Substitutions in an antibody Fv against a LytTR family regulator

The target is a LytTR family transcriptional regulator from the Terrabacteria group.

Target sequence: MKLNILEDKNQKEIEIDIRCPKIDDKINKLANIINTYYFTIQGKKDDVFEVLQLDNIYYFESVENKVFAYLPQDVYEVNFKINELASMLESTSFIQVAKPIVLNINKIKKIKPLVNGRMLAILDNEEKVVITRVYAQAFKKKLNV

Starting Fv, numbered sequentially along each chain: VH: EVQLLESGGGLVQPGGSLRLSCAASGFSVEYFAMSWVRQAPGKGLEWVSAIEGLTGSTYYADSVKGRFTISRDNSKNTLYLQMNSLRAEDTAVYYCAKGRYSFAYWGQGTLVTVSS VL: DIQMTQSPSSLSASVGDRVTITCRASQSIDDDLNWYQQKPGKAPKLLIYAADTLRSGVPSRFSGSGSGTDFTLTISSLQPEDFATYYCQQDYSQPYYTFGQGTKVEIK

Predicted complex (target, then binder):
Amino acid sequence: MKLNILEDKNQKEIEIDIRCPKIDDKINKLANIINTYYFTIQGKKDDVFEVLQLDNIYYFESVENKVFAYLPQDVYEVNFKINELASMLESTSFIQVAKPIVLNINKIKKIKPLVNGRMLAILDNEEKVVITRVYAQAFKKKLNV
Amino acid sequence: EVQLLESGGGLVQPGGSLRLSCAASGFSVEYFAMSWVRQAPGKGLEWVSAIEGLTGSTYYADSVKGRFTISRDNSKNTLYLQMNSLRAEDTAVYYCAKGRYSFAYWGQGTLVTVSS
Amino acid sequence: DIQMTQSPSSLSASVGDRVTITCRASQSIDDDLNWYQQKPGKAPKLLIYAADTLRSGVPSRFSGSGSGTDFTLTISSLQPEDFATYYCQQDYSQPYYTFGQGTKVEIK
Repeated sequence: MKLNILEDKNQKEIEIDIRCPKIDDKINKLANIINTYYFTIQGKKDDVFEVLQLDNIYYFESVENKVFAYLPQDVYEVNFKINELASMLESTSFIQVAKPIVLNINKIKKIKPLVNGRMLAILDNEEKVVITRVYAQAFKKKLNV
Repeated sequence: EVQLLESGGGLVQPGGSLRLSCAASGFSVEYFAMSWVRQAPGKGLEWVSAIEGLTGSTYYADSVKGRFTISRDNSKNTLYLQMNSLRAEDTAVYYCAKGRYSFAYWGQGTLVTVSS
Repeated sequence: DIQMTQSPSSLSASVGDRVTITCRASQSIDDDLNWYQQKPGKAPKLLIYAADTLRSGVPSRFSGSGSGTDFTLTISSLQPEDFATYYCQQDYSQPYYTFGQGTKVEIK
């Protein structure tokens, strides 16, 4: 692998080119990791705002008309609706898996089928998330399965 | 590092009251599901009560409903179990535990003895 | 109310033995079953969640299997530190949880 880092004072934003023989799952995963590192989101806890690294978030969940980001040992309110997050985070490791839930697929340890076209995502923090029927096909495409 | 430390156990007469505390560190009790689980001497584990994370909704086993109250104080990062109208069958080690589905973190327990 | 029945209630085994403990639910609970180890005077320790998923830091000689009503905890080669009481617990009806009565594993 060759890595070239070029400084250009006229460049307005970071540009990353990945040149490869074939676009495969390994390359797609690398691209999603780069985007997940680059993107951050603002969260609020106890009236204090904090910048959250996207890769630290397990999932977003809507609860009583508010949306929360779940980190390993903490939870922050975010000022976005679930549909907005699903759109904003499309080029990351996040995907909507249920009406109220946007899940980080990098946190999944195991996936099992359920009845009626649903799936169960078992996370590495002992949590479980149901992928509902409506979202199951898009979820499978995100995993390349 | 998640740590849970129970306190407030002791000897109490039937019909008496006791409040158990569970001091938490490494996470905020306001946002995560927590439970009390008890174990009578020489017996198995019995779930007693739970509080949901964000909603704070409370739930009780039938054996304690109406007598026990789970609560939390977010400023002290502490979970409580208020136990009223205690009976001999409430004699147990009481554990606090963290988890929504499985209990991944436990305290070391506090002994409650209900005896004349 | 979902009842959890463990079998056997106790067993004697030697270091190196393969040990199998079963847990049966009174109704289907999908994969919503967890396994715990408890040593005397200590709090329970989560070993396996979601029927077959090993918790980080738990030795690979522990494994879980099953779905629906019948579940198995297996210790492939029993070690001295594995002598303990084991509990299953369902979370299908969360926040209402039920534990099995326990299985004590003793040295032969």

Every structure and outcome here is a computed prediction, and none is a laboratory measurement.

Problem: What does heavy F27->G / light D52->P do to the starting design?

Solution: It is predicted to impair binding severely. Originally, heavy F27 in CDR-H1 rests against target Q73, while light D52 in CDR-L2 forms salt bridges with target K110 and K112 and a backbone hydrogen bond to K110. The mutant cannot be placed reliably on the target. Glycine removes a ring, and proline removes a charge and constrains the backbone, so either could be responsible.

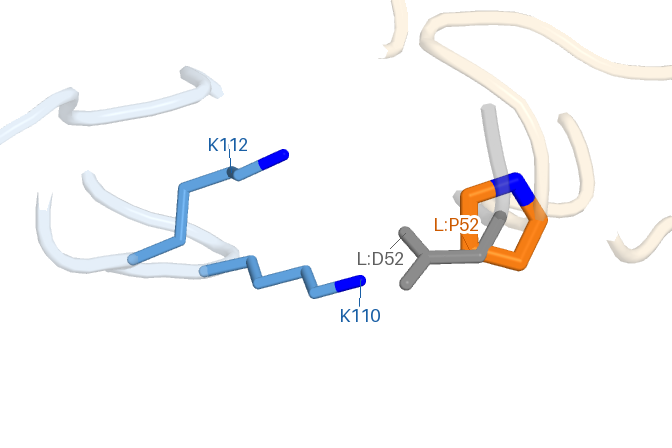
Light D52->P is shown near target K110 and K112, with the old side chain gray, the new one orange and target residues blue. The close-ups each come from a single predicted structure, whose polar contacts are dashed; the text counts only contacts that most of the models share.

Problem: How does the framework substitution light Y49->K fare?

Solution: This mutant is also predicted to impair binding greatly. The tyrosine lies against target I122 and E126 and hydrogen-bonds to the backbone of target L123. With lysine, no dependable bound arrangement emerges, which suggests that a possible charge pair with E126 cannot replace the ring's packing.

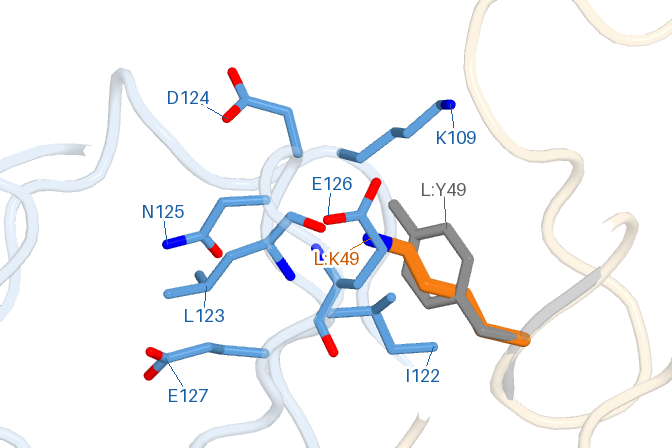
Light Y49->K is overlaid on the earlier design's pose, beside target K109 and I122 through E127.

Problem: What follows from heavy L54->V in CDR-H2?

Solution: It is predicted to improve binding, and the mutant becomes the current lead. Like leucine, valine touches the hydrophobic target residues V63 and F68. Elsewhere, heavy R100 gains a salt bridge with target E61, while heavy V2 and K98 lose contact with target Q73. The shorter side chain may let the heavy chain settle into a better position.

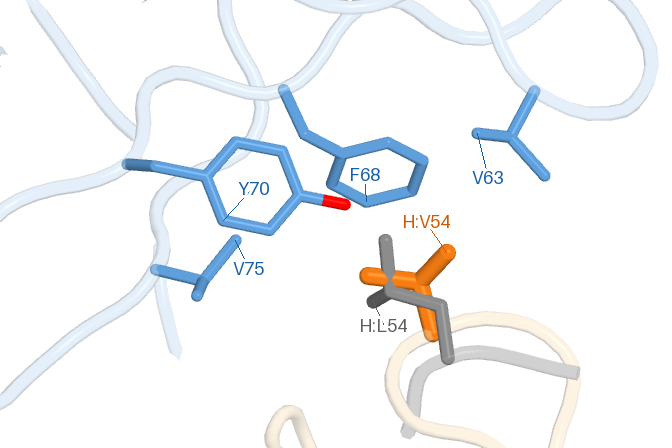
Heavy L54->V is shown with target V63, F68, Y70 and V75.

Problem: How does heavy E30->F / light R55->N compare with the current lead?

Solution: The pair is predicted to impair binding sharply and is dropped. Heavy E30 in CDR-H1 sits near the similarly charged target D46, and phenylalanine removes that repulsion without finding a stable partner. Light R55 in CDR-L2 forms a salt bridge with target E126, which asparagine only grazes. The lost bridge is a plausible cause, though the substitutions are not tested separately.

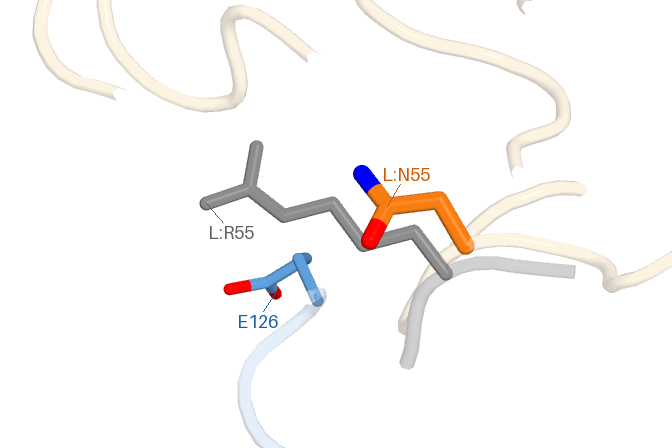
Light R55->N is shown beside target E126.

Problem: What happens with heavy G26->A / heavy Y101->V?

Solution: These substitutions are predicted to impair binding, so the current lead stands. Heavy position 26 in CDR-H1 hardly reaches target Q73 either way. In CDR-H3, valine keeps the tyrosine's contact with target K128. Heavy R100 even gains a hydrogen bond to target Y59, and light L46 meets target E126, so the contacts do not explain the decline.

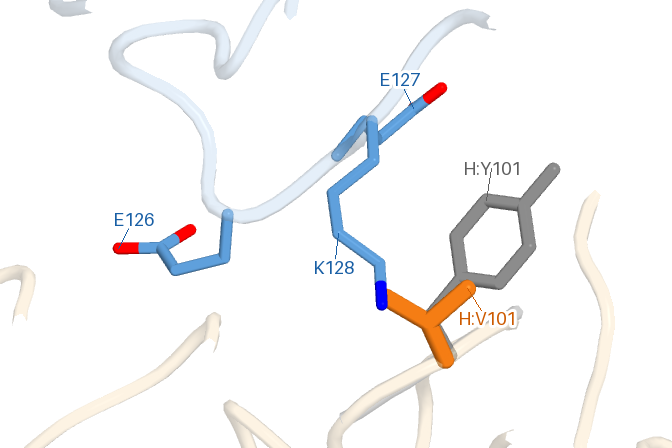
Heavy Y101->V is shown with target E126, E127 and K128.

Problem: What is the effect of heavy A104->W in CDR-H3?

Solution: Tryptophan is predicted to impair binding severely. Alanine fits against target E126, whereas the mutant has no trustworthy docked position. There is probably too little room for a bulky ring.

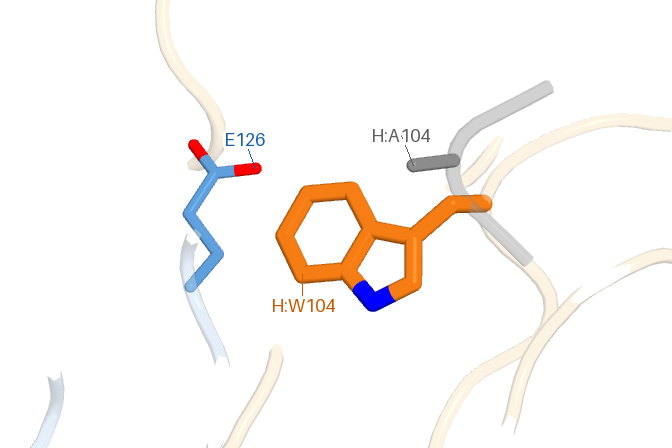
Heavy A104->W is shown next to target E126.

Problem: And heavy F27->I / heavy A104->S?

Solution: Predicted binding stays about the same, and neither is kept. Isoleucine preserves the contact with target Q73. Serine replaces alanine's packing with a hydrogen bond to target E126, which light L46 now touches too. This fits the idea that heavy position 104 accepts small side chains, whether polar or not.

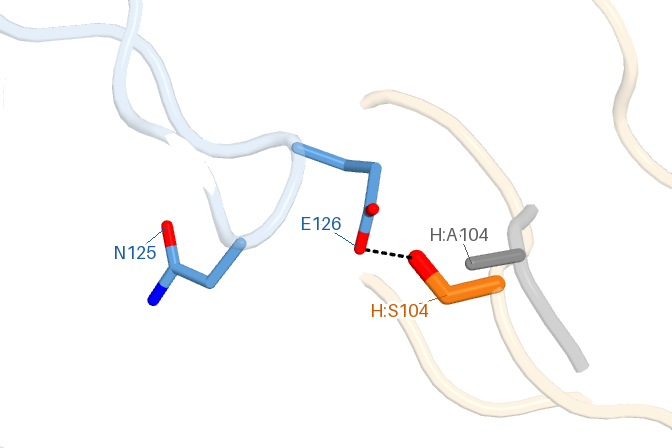
Heavy A104->S is shown with target N125 and E126.

Problem: What does heavy G26->V do?

Solution: It is predicted to leave binding essentially unchanged. Valine rests on target Q73, which glycine only brushes, and heavy K98 regains its hydrogen bond to that residue. Extra contact with this target loop seems to add little, and the current lead keeps glycine.

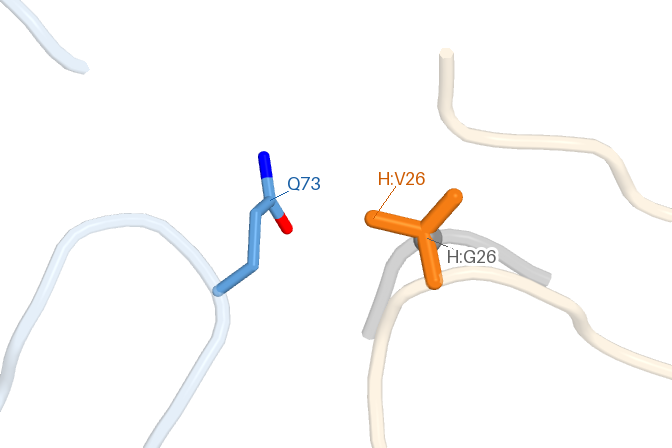
Heavy G26->V is shown beside target Q73.

Problem: How does heavy E30->D / light D31->Y fare?

Solution: Together they are predicted to improve binding, and both join heavy V54 in the current lead. The shorter heavy D30 no longer sits close to target D46 and has no steady partner. In CDR-L1, light Y31 trades a salt bridge with target K112 for packing against target K112, L114 and L120. Light D30 also reaches L114, heavy K98 hydrogen-bonds to target Q73, and light D52 gains a backbone hydrogen bond to target K110 as light A50 loses its own to K112. Covering the leucines and easing charge repulsion could both help, and neither substitution can take sole credit.

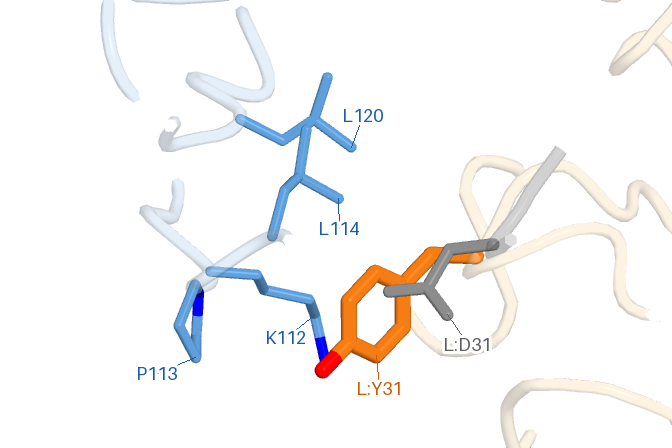
Light D31->Y is shown with target K112, P113, L114 and L120.

Problem: What comes of light R55->K?

Solution: Little change in binding is predicted, so arginine stays. Lysine gives up arginine's packing against target E126 but keeps the salt bridge. Meanwhile, heavy Y101 picks up target E127 and light A50 picks up target K128. Positive charge appears to matter more here than exact shape.

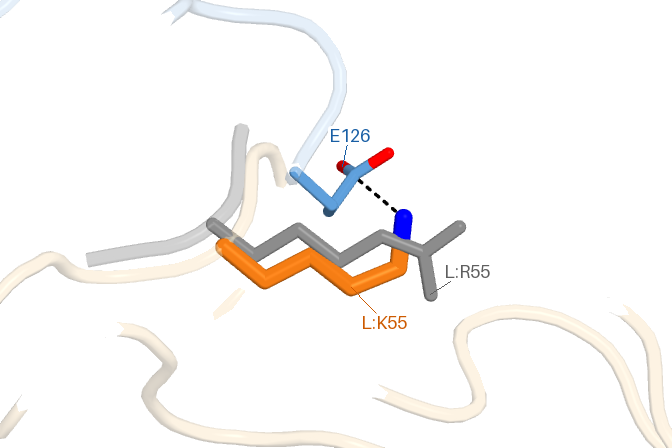
Light R55->K is shown next to target E126.

Problem: What about heavy R100->E / light Y49->K?

Solution: The combination is predicted to impair binding greatly. In the current lead, heavy R100 in CDR-H3 pairs with target E61, and light Y49 contacts target I122, L123 and E126. The mutant's placement is uncertain. Glutamate could repel E61, but light Y49->K is already very damaging alone, so the heavy substitution's share is unknown.

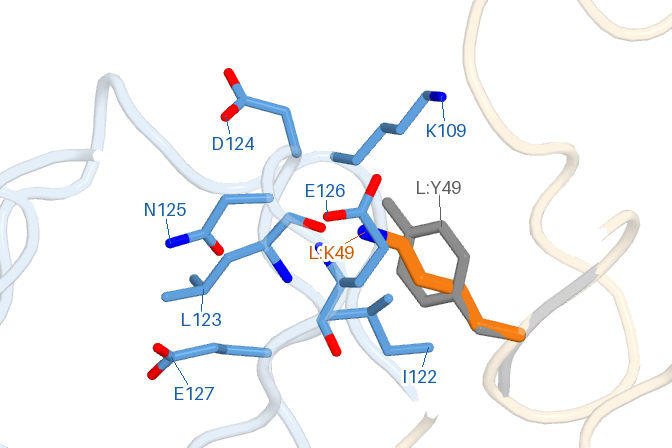
Light Y49->K is superimposed on the earlier design's pose, with target K109 and I122 through E127.

Problem: How does light T53->A in CDR-L2 compare?

Solution: Binding is predicted to hold roughly steady, and the current lead is retained. Threonine lies against target K109 and I122, while alanine only skims target K110 and I122. The threonine's packing therefore seems dispensable.

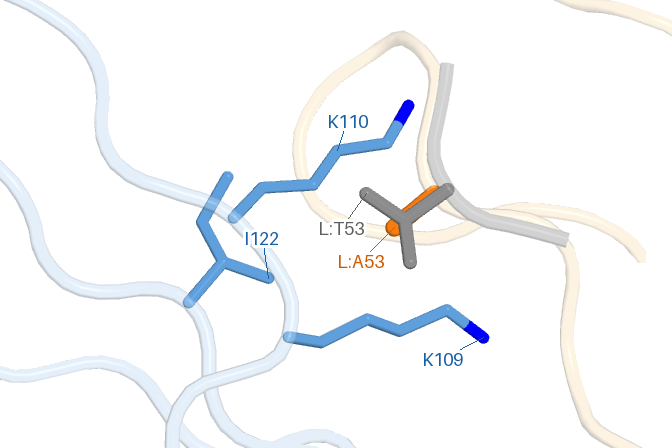
Light T53->A is shown with target K109, K110 and I122.

Problem: What results from heavy K98->R / light D32->Q?

Solution: This pair is predicted to impair binding and is set aside. In CDR-H3, arginine maintains lysine's hydrogen bond to target Q73. In CDR-L1, glutamine still touches target K128 but cannot form aspartate's salt bridge. The missing charge is the likelier cause, although arginine may contribute.

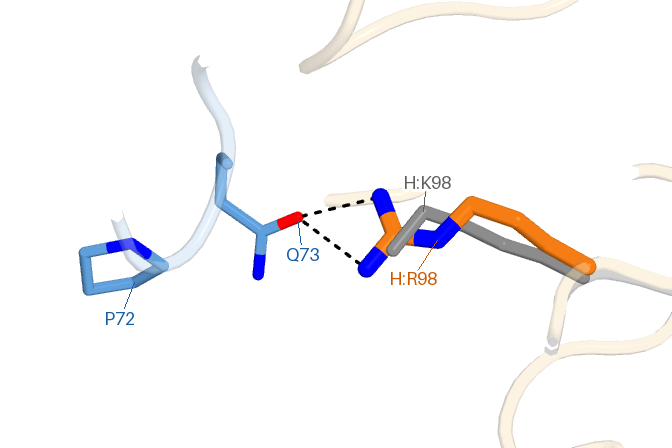
Heavy K98->R is shown near target P72 and Q73.

Problem: What does heavy G26->K / light Y49->N do?

Solution: It is predicted to impair binding. Heavy K26, like glycine, scarcely meets target Q73. Light N49 still touches target E126 but loses tyrosine's contacts with target I122 and the L123 backbone. Heavy K98 and A104 also lose their contacts with Q73 and E126, though light A50 regains its backbone hydrogen bond to target K112. Asparagine may be too short to stand in for tyrosine, but its effect is not isolated.

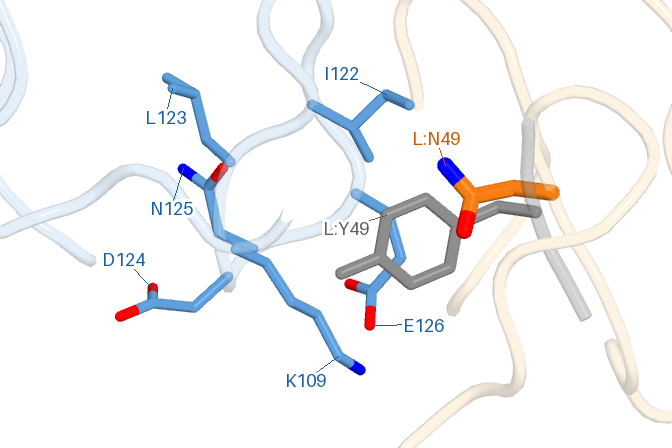
Light Y49->N is shown with target K109 and I122 through E126.

Problem: What happens with heavy V54->L / light Y31->D?

Solution: Restoring these starting residues is predicted to impair binding strongly. Leucine touches target V63, F68 and V75, where the current lead's valine touches only F68. Light D31 recovers its salt bridge with target K112, and light A50 its backbone hydrogen bond. However, the tyrosine's cover over target L114 and L120 disappears, as does light D30's contact with L114. The recovered contacts apparently do not compensate, and heavy D30 is not enough by itself to preserve the gains.

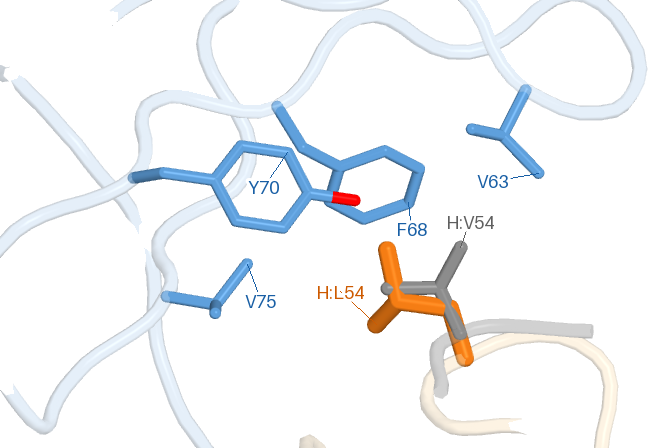
Heavy V54->L is shown among target V63, F68, Y70 and V75.

Problem: How does heavy V54->K / heavy K98->L fare?

Solution: A large impairment of binding is predicted. Heavy K54 leaves target F68 for target V63 and Y70, bringing a charge to a largely hydrophobic patch. Heavy L98 cannot make lysine's hydrogen bond to target Q73 and finds no lasting contact. Either mismatch could account for the loss.

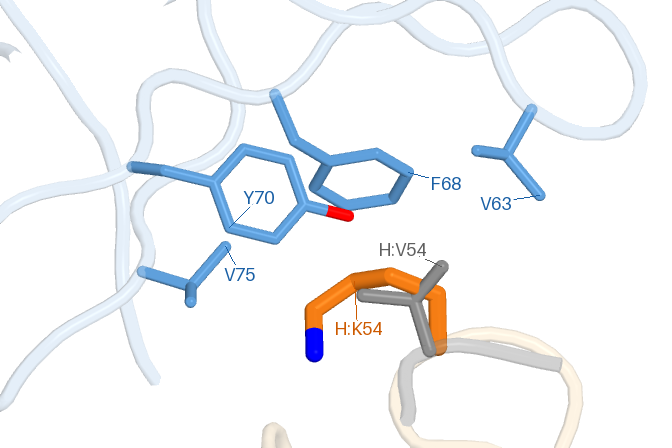
Heavy V54->K is shown among target V63, F68, Y70 and V75.

Problem: What is the effect of light A50->W in CDR-L2?

Solution: The substitution is predicted to impair binding severely. Alanine touches target I122, and tryptophan additionally reaches target K112, L120 and K128, while light T53 gains a hydrogen bond to target K110. Yet light Y31 loses target L120, light D30 loses target L114, and heavy K98 loses target Q73. The large ring seems to make its contacts at the expense of others.

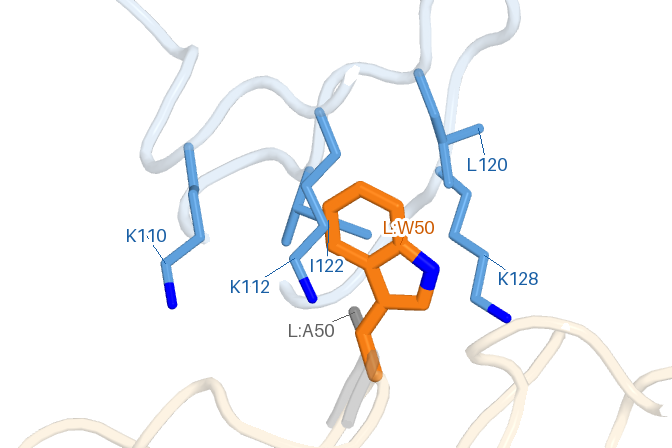
Light A50->W is shown with target K110, K112, L120, I122 and K128.

The best design overall carries heavy E30->D / heavy L54->V / light D31->Y. Together these are predicted to improve binding greatly over the start, with a confidently modelled interface.

Final sequence: VH: EVQLLESGGGLVQPGGSLRLSCAASGFSVDYFAMSWVRQAPGKGLEWVSAIEGVTGSTYYADSVKGRFTISRDNSKNTLYLQMNSLRAEDTAVYYCAKGRYSFAYWGQGTLVTVSS VL: DIQMTQSPSSLSASVGDRVTITCRASQSIDYDLNWYQQKPGKAPKLLIYAADTLRSGVPSRFSGSGSGTDFTLTISSLQPEDFATYYCQQDYSQPYYTFGQGTKVEIK

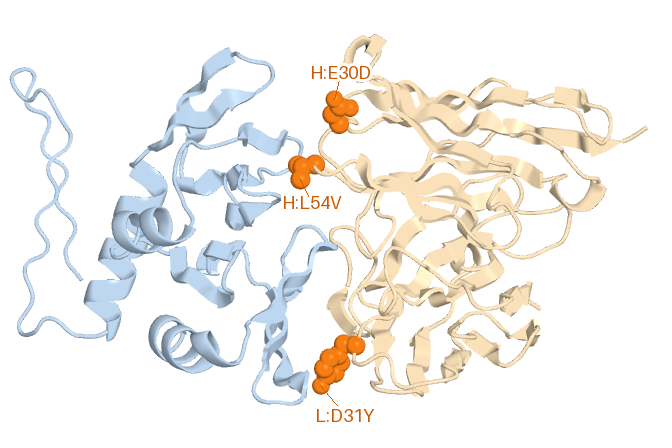
The whole final complex is shown with the target pale blue, the binder pale orange and the side chains that differ from the start as orange spheres.

Against this target, the predictions favor a light chain that combines aromatic packing with complementary charges. Light Y49 covers target I122 and E126, and light Y31 covers target K112, L114 and L120. Around them, acidic light D32 and D91 face target K128, light D52 faces target K110 and K112, and arginine or lysine at light position 55 pairs with E126.

On the heavy chain, they favor a compact hydrophobic valine at position 54 against target F68 and a small residue at position 104. The best design also keeps heavy R100 paired with target E61, a hydrogen-bond donor at heavy position 98 for target Q73, and the untested aromatics heavy Y31 and F32 against target V75.

The predictions argue most directly against tryptophan at heavy position 104 or light position 50, and against lysine in place of light Y49. Less certainly, because the evidence comes from paired substitutions, they also disfavor removing the charges that meet target E126 and K128 or placing a charge at heavy position 54.